# Side-chain swaps in a nanobody against a gammaproteobacterial HMA domain-containing protein

Target sequence: MIEFNVENMTCGHCAGVVNKAIVQLQSDARVEVDLVAMKIKVFSGLTSDEIIEALEEAGYPASEVKATCFSPQNSFHN

Starting nanobody (VHH): DVQLVESGGGLVQPGGSLRLSCAASGFTFSDYMMGWFRQAPGKEREFIGAINGGGHFRFYAVSEKGRFTISRDNSKNTLYLQMNSLRPEDTAVYYCAAWDDDNGDPGEDAYWGQGTLVTVSS

This is the structural model for those sequences.
Amino acid sequence: MIEFNVENMTCGHCAGVVNKAIVQLQSDARVEVDLVAMKIKVFSGLTSDEIIEALEEAGYPASEVKATCFSPQNSFHN
Amino acid sequence: DVQLVESGGGLVQPGGSLRLSCAASGFTFSDYMMGWFRQAPGKEREFIGAINGGGHFRFYAVSEKGRFTISRDNSKNTLYLQMNSLRPEDTAVYYCAAWDDDNGDPGEDAYWGQGTLVTVSS
């Protein structure tokens, strides 16, 4: 399972487009969408990069939700 | 004859749980997106979430910290809504709906049940 933030995904139509983009890569992939948080969980054999590329081609910029925080450049300095 | 019949509503105390069922007939259940909606008194109907015909795609429009779970059993032609940690603001008439599995929104050809009342009160 890989989790993604997905921009501009605000309605059921958007969620449907996102699902179709992923299922086209792997037809038995499972997709769970949280429209309030604008996040998805993808249960598949696909890599993060494959999923992000498919979502971007569908018009939905996405980024992986990573387990570790590691870049302190903004909240610390200013 | 297409019918969607909701059941499982009733009076429950805050913090309680309910499982709503929606029995479907008159169409090929596995070909349809199924979803749950609710309408509280004096409010517009609110979309809760949906699950596609195969059960591989779920989406939720209410983020109640995972309190609600949508599932379906295609062998029984039944859609479910599991509601946990219920609150007074969850009081509403709950409806199921079925629509073509293409965009995730009900169209003008969508089928609707009659609703089941859920009251959350001490």

The site on this HMA domain-containing protein had two adjoining parts. A helix presented Gly12, His13, Ala15, Gly16, Asn19 and Lys20, and beside it a strand ran from Arg30 to Asp34, flanked by loop residues Asp28, Ala29, Leu35 and Val36. Numbering is sequential along each chain and follows no antibody scheme. Every structure and every effect on binding described here was computed, not measured.

In the starting model, nanobody His56 and Arg58 in CDR2 and Tyr60 in the framework made backbone-to-backbone hydrogen bonds with target Val31, Val33 and Leu35, much as neighbouring strands do in a sheet. Between them, Phe57 rested against target Ala15, Gly16, Asn19, Val31 and Val33, and Phe59 against Gly12, Ala15, Val33 and Leu35. Framework Ser63 touched target Val36. Each candidate was made from, and compared with, the best design so far, called the incumbent.

## 1. Asn103 to Asp

Swapping Asn103 to Asp in CDR3 reduced predicted binding. Asn103 had no consistent contact with the target, and the candidate could not be placed reliably, so the contacts did not explain the loss. The swap added a negative charge to an already acidic loop, which may have disturbed its conformation. The starting design remained the incumbent.

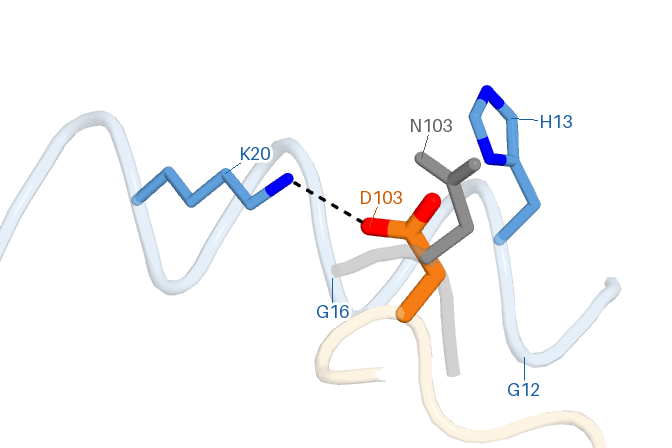
Asn103 to Asp, with the old side chain in gray, the new one in orange, and target Gly12, His13, Gly16 and Lys20 in blue. Here and below, any dashes link polar atoms that lie close in one sampled model; the text follows the consensus of the predictions, so the two can differ.

## 2. Gly104 to Tyr

Swapping Gly104 to Tyr, also in CDR3, improved predicted binding. The glycine had only grazed target Gly12, whereas the tyrosine lay against Gly12, His13 and Gly16. Glycines leave a helix's backbone exposed, and a flat ring can cover such a surface closely. That probably outweighed the loss of contacts between nanobody Phe57 and target Val33 and between nanobody Phe59 and target Leu35. Tyr104 was carried forward.

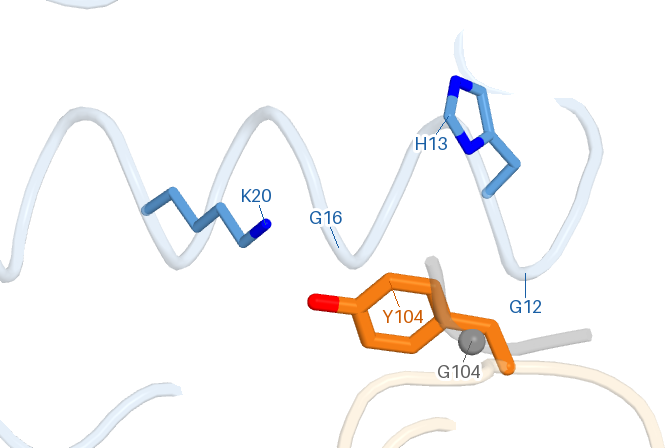
Gly104 to Tyr beside target Gly12, His13, Gly16 and Lys20.

## 3. Asp105 to Glu

With Asp105 changed to Glu, predicted affinity increased. Neither residue at this CDR3 position made a lasting contact with the target, so the interface offered no direct explanation. Glutamate keeps the charge but holds it one methylene farther out, which might have suited the loop. This candidate became the incumbent.

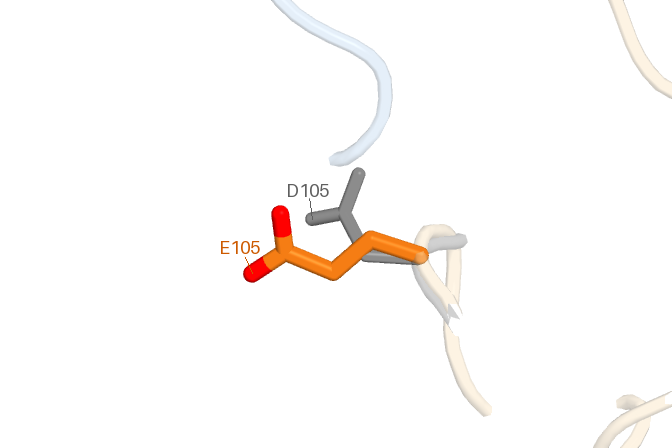
Asp105 to Glu, with no target residue near enough to be drawn.

## 4. Phe57 to Lys

The swap of Phe57 to Lys in CDR2 was predicted to be severely damaging. In the incumbent, the ring sat between helix and strand, touching target Ala15, Gly16, Asn19 and Val31. The lysine candidate gave no trustworthy bound arrangement. A flexible, charged side chain was presumably a poor substitute where a nonpolar ring had been sheltered from water, and Phe57 stayed.

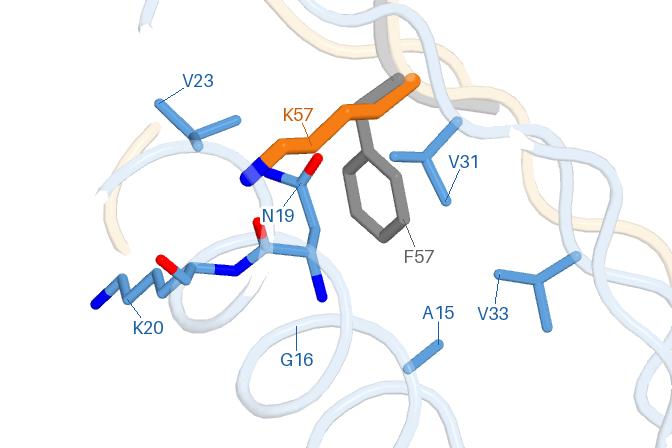
Phe57 to Lys, laid onto the incumbent's pose, among target residues including Ala15, Gly16, Asn19 and Val31.

## 5. His56 to Trp

Predicted binding fell sharply when His56 was changed to Trp. In the incumbent, this CDR2 histidine leaned on target Arg30 while its backbone hydrogen-bonded to Val31. The candidate's placement was too uncertain to read contacts from. One possibility is that the larger indole could not fit beside Arg30 without upsetting the backbone pairing. The swap was dropped.

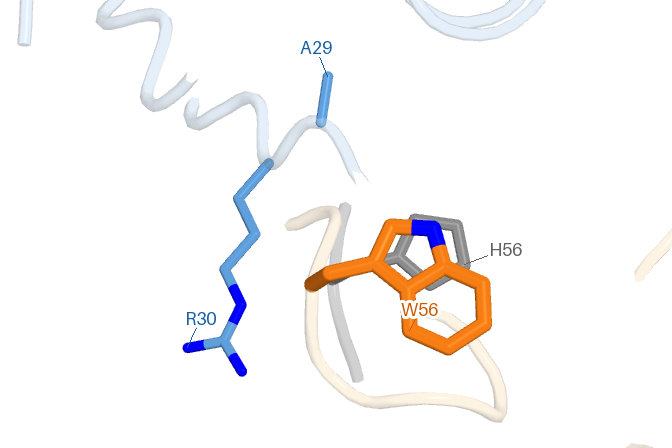
His56 to Trp next to target Ala29 and Arg30.

## 6. His56 to Gly and Tyr104 to Gly

Together, His56 to Gly and Tyr104 to Gly were predicted to weaken binding greatly. Gly56 kept the backbone bond to target Val31 but lost the packing against Arg30. Gly104 only brushed target Gly12 and His13, and nanobody Phe59 regained its contact with target Leu35.

Undoing the second candidate's swap probably accounted for some of the loss, but the cost of Gly56 could not be separated out. Neither swap was kept.

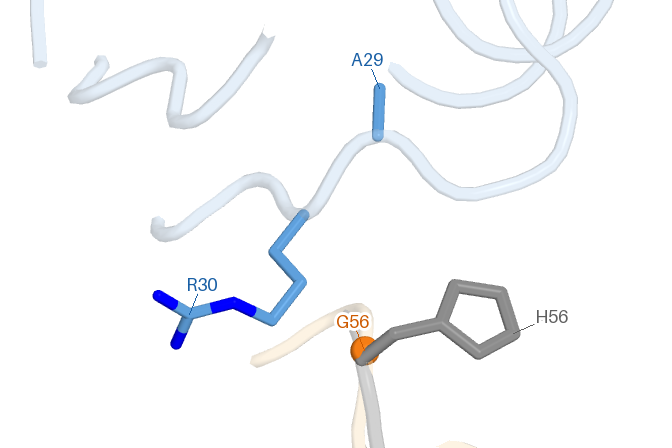
His56 to Gly, one of the paired swaps, with target Ala29 and Arg30.

## 7. Tyr104 to Phe

Changing Tyr104 to Phe decreased predicted affinity. Phenylalanine covered the same target residues, Gly12, His13 and Gly16, so no lost contact accounted for the difference. The hydroxyl may have helped by giving a partly exposed ring a polar edge, although no hydrogen bond from it to the target was seen. The incumbent kept Tyr104.

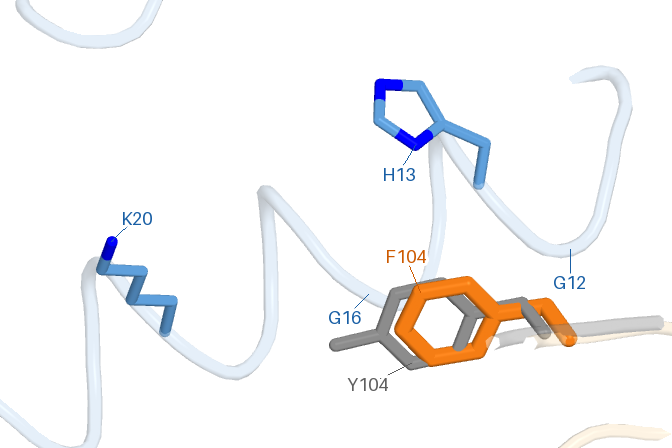
Tyr104 to Phe alongside target Gly12, His13, Gly16 and Lys20.

## 8. Phe57 to Tyr

The Phe57 to Tyr candidate showed much reduced predicted binding. Phenylalanine had fitted against target Ala15, Gly16, Asn19 and Val31, but with tyrosine the complex could not be modelled with confidence. The two differ only by a hydroxyl, suggesting that the ring's tip had either no spare room or no partner for a polar group. Phe57 was retained.

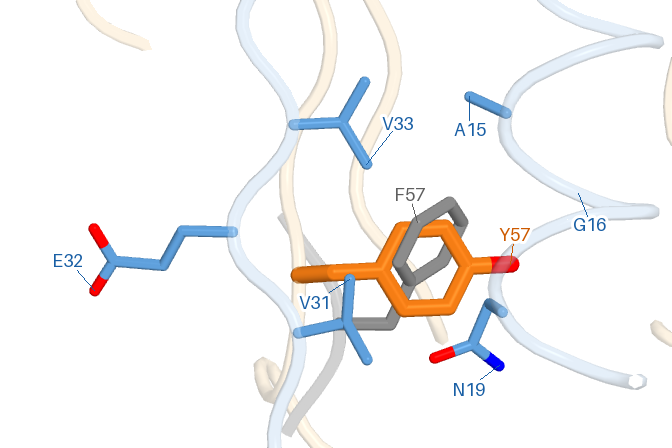
Phe57 to Tyr with target Ala15, Gly16, Asn19 and Val31 through Val33.

## 9. Gly54 to Asn and Arg58 to Lys

Two CDR2 swaps, Gly54 to Asn and Arg58 to Lys, were together predicted to strengthen binding greatly. Position 54 had no persistent target contact before or after. In the incumbent, Arg58 made backbone bonds to target Val31 and Val33 and a salt bridge to Glu32. Lys58 preserved all of these and also packed against Glu32, while nanobody Tyr60 lost its contact with that residue.

Lysine may have fitted the glutamate more snugly, and in the starting model the arginine had been close to the like charge of target Arg30. Asn54 could also have helped by shaping the loop, so neither swap could take the credit alone. Both went into the new incumbent.

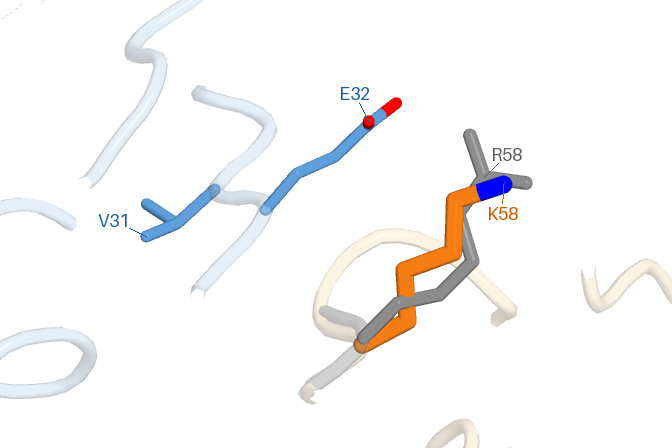
Arg58 to Lys, one of the paired swaps, beside target Val31 and Glu32.

## 10. Phe57 to Leu

The swap of Phe57 to Leu was predicted to be tolerated, leaving binding about unchanged. Leucine still touched target Asn19 and Val31 but no longer reached Ala15 or Gly16. Elsewhere, nanobody His56 gained a contact with target Asp28, and Ser63 lost its contact with target Val36. Nonpolar character and a suitable size thus seemed to matter more here than aromaticity. With no clear gain, the incumbent stood.

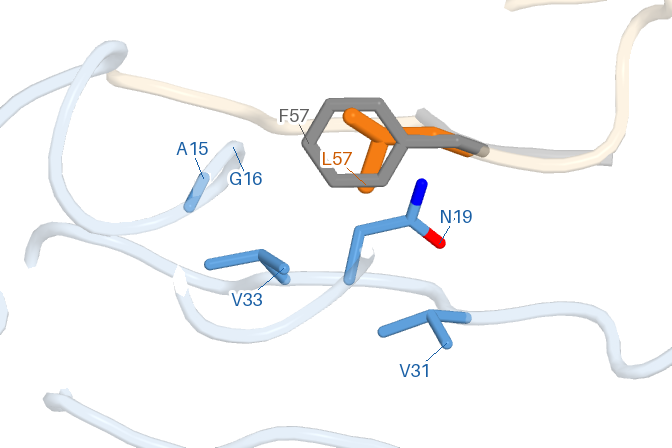
Phe57 to Leu amid target Ala15, Gly16, Asn19, Val31 and Val33.

## 11. Lys58 to Tyr

Predicted affinity decreased steeply on changing Lys58 to Tyr. The backbone bonds survived, and tyrosine both packed against target Glu32 and hydrogen-bonded to it, but the salt bridge was gone. Nanobody Tyr60 also returned to Glu32. The lost charge, the bulk of the ring or both may have been responsible, and plentiful contacts did not compensate. Lys58 stayed.

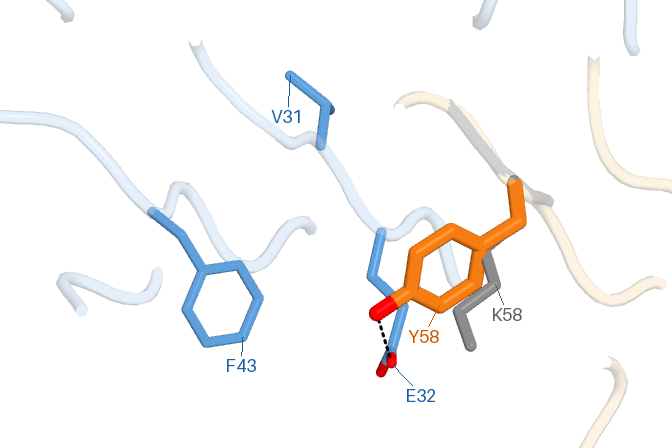
Lys58 to Tyr near target Val31, Glu32 and Phe43.

## 12. Lys58 to His

Swapping Lys58 to His was predicted to be very damaging. Histidine retained the backbone bonds and the packing against target Glu32 but formed no salt bridge, and nanobody Ser63 lost touch with target Val36. Like tyrosine, it put a rigid, largely neutral ring in place of a flexible cation, which may have sat awkwardly over the strand. The incumbent was unchanged.

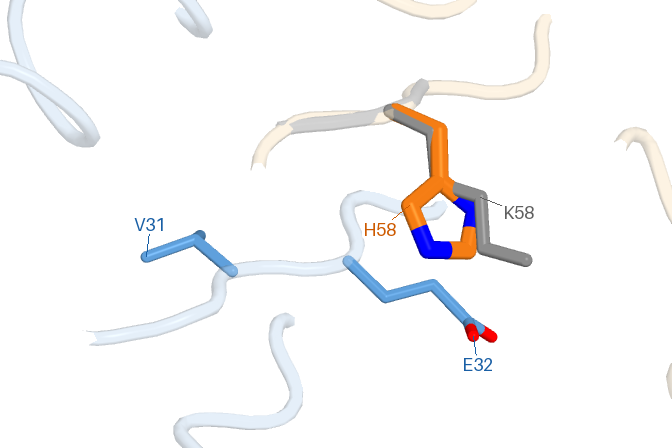
Lys58 to His with target Val31 and Glu32.

## 13. Lys58 to Thr

With Lys58 changed to Thr, predicted binding was essentially unchanged. Threonine kept only the backbone bonds to target Val31 and Val33. Nanobody Tyr60 took over the packing against target Glu32, and Phe57 lost its contact with target Val31.

The salt bridge was therefore dispensable in this candidate, and its loss alone could not explain the tyrosine and histidine results. Threonine is small and favors strand conformations, so it may have supported the backbone pairing in a way the rings did not. The incumbent kept Lys58.

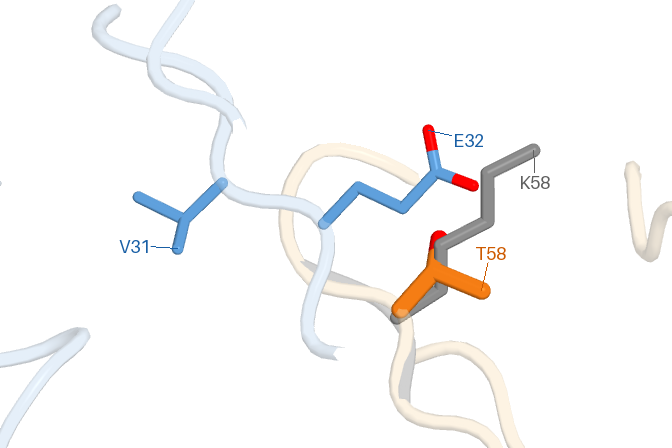
Lys58 to Thr opposite target Val31 and Glu32.

## 14. Tyr104 to Arg

The Tyr104 to Arg swap was predicted to weaken binding substantially. Arginine still lay against target Gly12 and Gly16 but lost His13. A flexible, charged chain probably covered this patch of helix less well than a ring, and target Lys20 nearby may have made a positive charge unwelcome. Tyr104 remained.

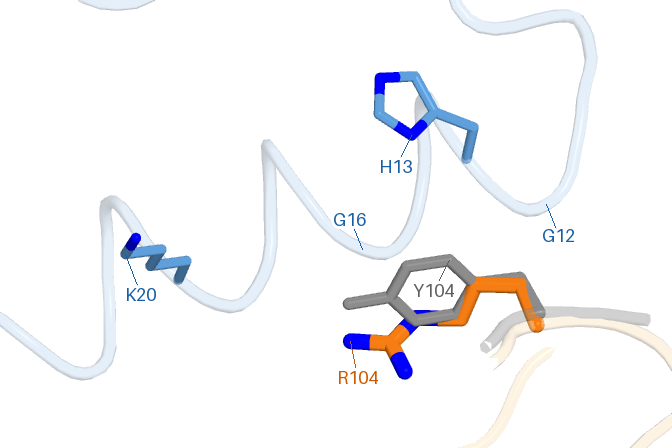
Tyr104 to Arg by target Gly12, His13, Gly16 and Lys20.

## 15. Phe57 to Tyr

Phe57 to Tyr, now in an incumbent carrying Asn54 and Lys58, greatly reduced predicted binding. Phenylalanine had held its contacts with target Ala15, Gly16, Asn19 and Val31, while tyrosine again yielded no dependable model of the complex. The same outcome in two backgrounds supported the inference that the hydroxyl itself was the problem. The candidate was set aside.

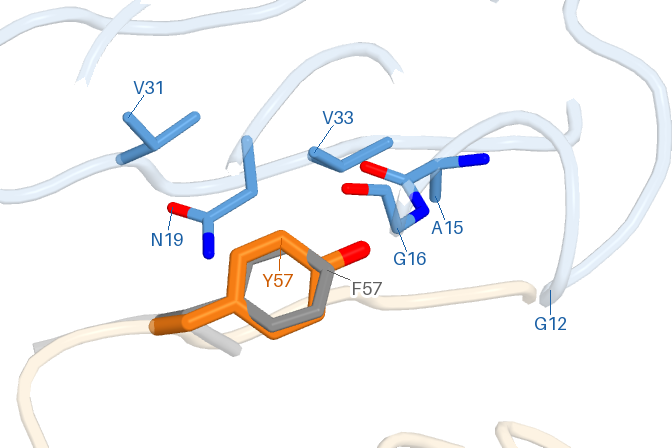
Phe57 to Tyr with target Gly12, Ala15, Gly16, Asn19, Val31 and Val33.

## 16. Phe57 to Ser and Lys58 to Met

Combining Phe57 to Ser with Lys58 to Met caused a large decrease in predicted affinity. The pair removed both the ring between the target's helix and strand and the charge facing target Glu32, and no reliable binding mode emerged. The other polar replacements at position 57 made serine the likelier culprit, but neither swap was tested alone. Both were discarded.

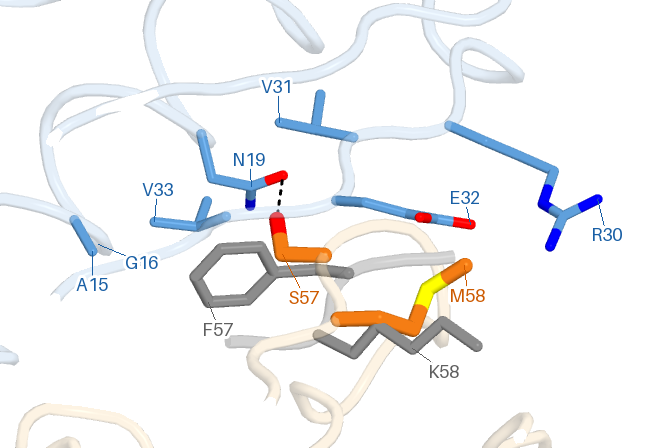
Phe57 to Ser and Lys58 to Met with target Ala15, Gly16, Asn19 and Arg30 through Val33.

## 17. Gly55 to Ile

Changing Gly55 to Ile in CDR2 reduced predicted binding. Glycine had made only glancing contact with target Arg30, and isoleucine made none that persisted, although nanobody His56 picked up target Asp28. These small shifts explained little. A branched residue may have strained a turn that glycine adopted easily, and Gly55 was kept.

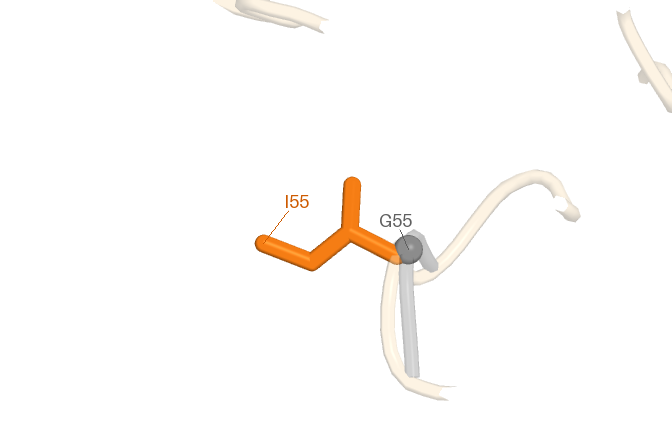
Gly55 to Ile, with no target residue within drawing range.

## The final design and what the target favors

The best design was the ninth candidate: DVQLVESGGGLVQPGGSLRLSCAASGFTFSDYMMGWFRQAPGKEREFIGAINGNGHFKFYAVSEKGRFTISRDNSKNTLYLQMNSLRPEDTAVYYCAAWDDDNYEPGEDAYWGQGTLVTVSS

It carried Gly54 to Asn, Arg58 to Lys, Gly104 to Tyr and Asp105 to Glu. Its predicted binding was far better than that of the start, and its interface was modelled with confidence.

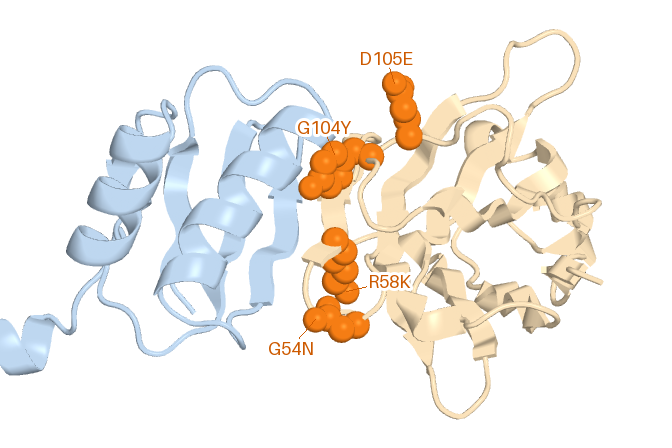
The final complex, with the target in pale blue, the nanobody in pale orange and the side chains that differ from the start as orange spheres.

The predictions favored a binder that paired its backbone at positions 56, 58 and 60 with target Val31, Val33 and Leu35, and covered the neighbouring helix with side chains. Position 57 needed a nonpolar residue, Phe or Leu, between helix and strand. Position 104 did best with Tyr over target Gly12, His13 and Gly16, with Phe behind it. Position 58 suited Lys, paired with target Glu32, or the compact Thr. His56 both packed against and hydrogen-bonded to target Arg30 in the final model. Nanobody Phe59 and Ser63 added packing but, like Tyr60, were never varied.

The predictions argued against polar or charged residues at 57, Trp at 56, the rings of Tyr or His at 58, and Gly or Arg at 104. At loop positions with little or no target contact, they favored Gly over Ile at 55, Asn over Asp at 103 and Glu over Asp at 105, for reasons the contacts did not reveal.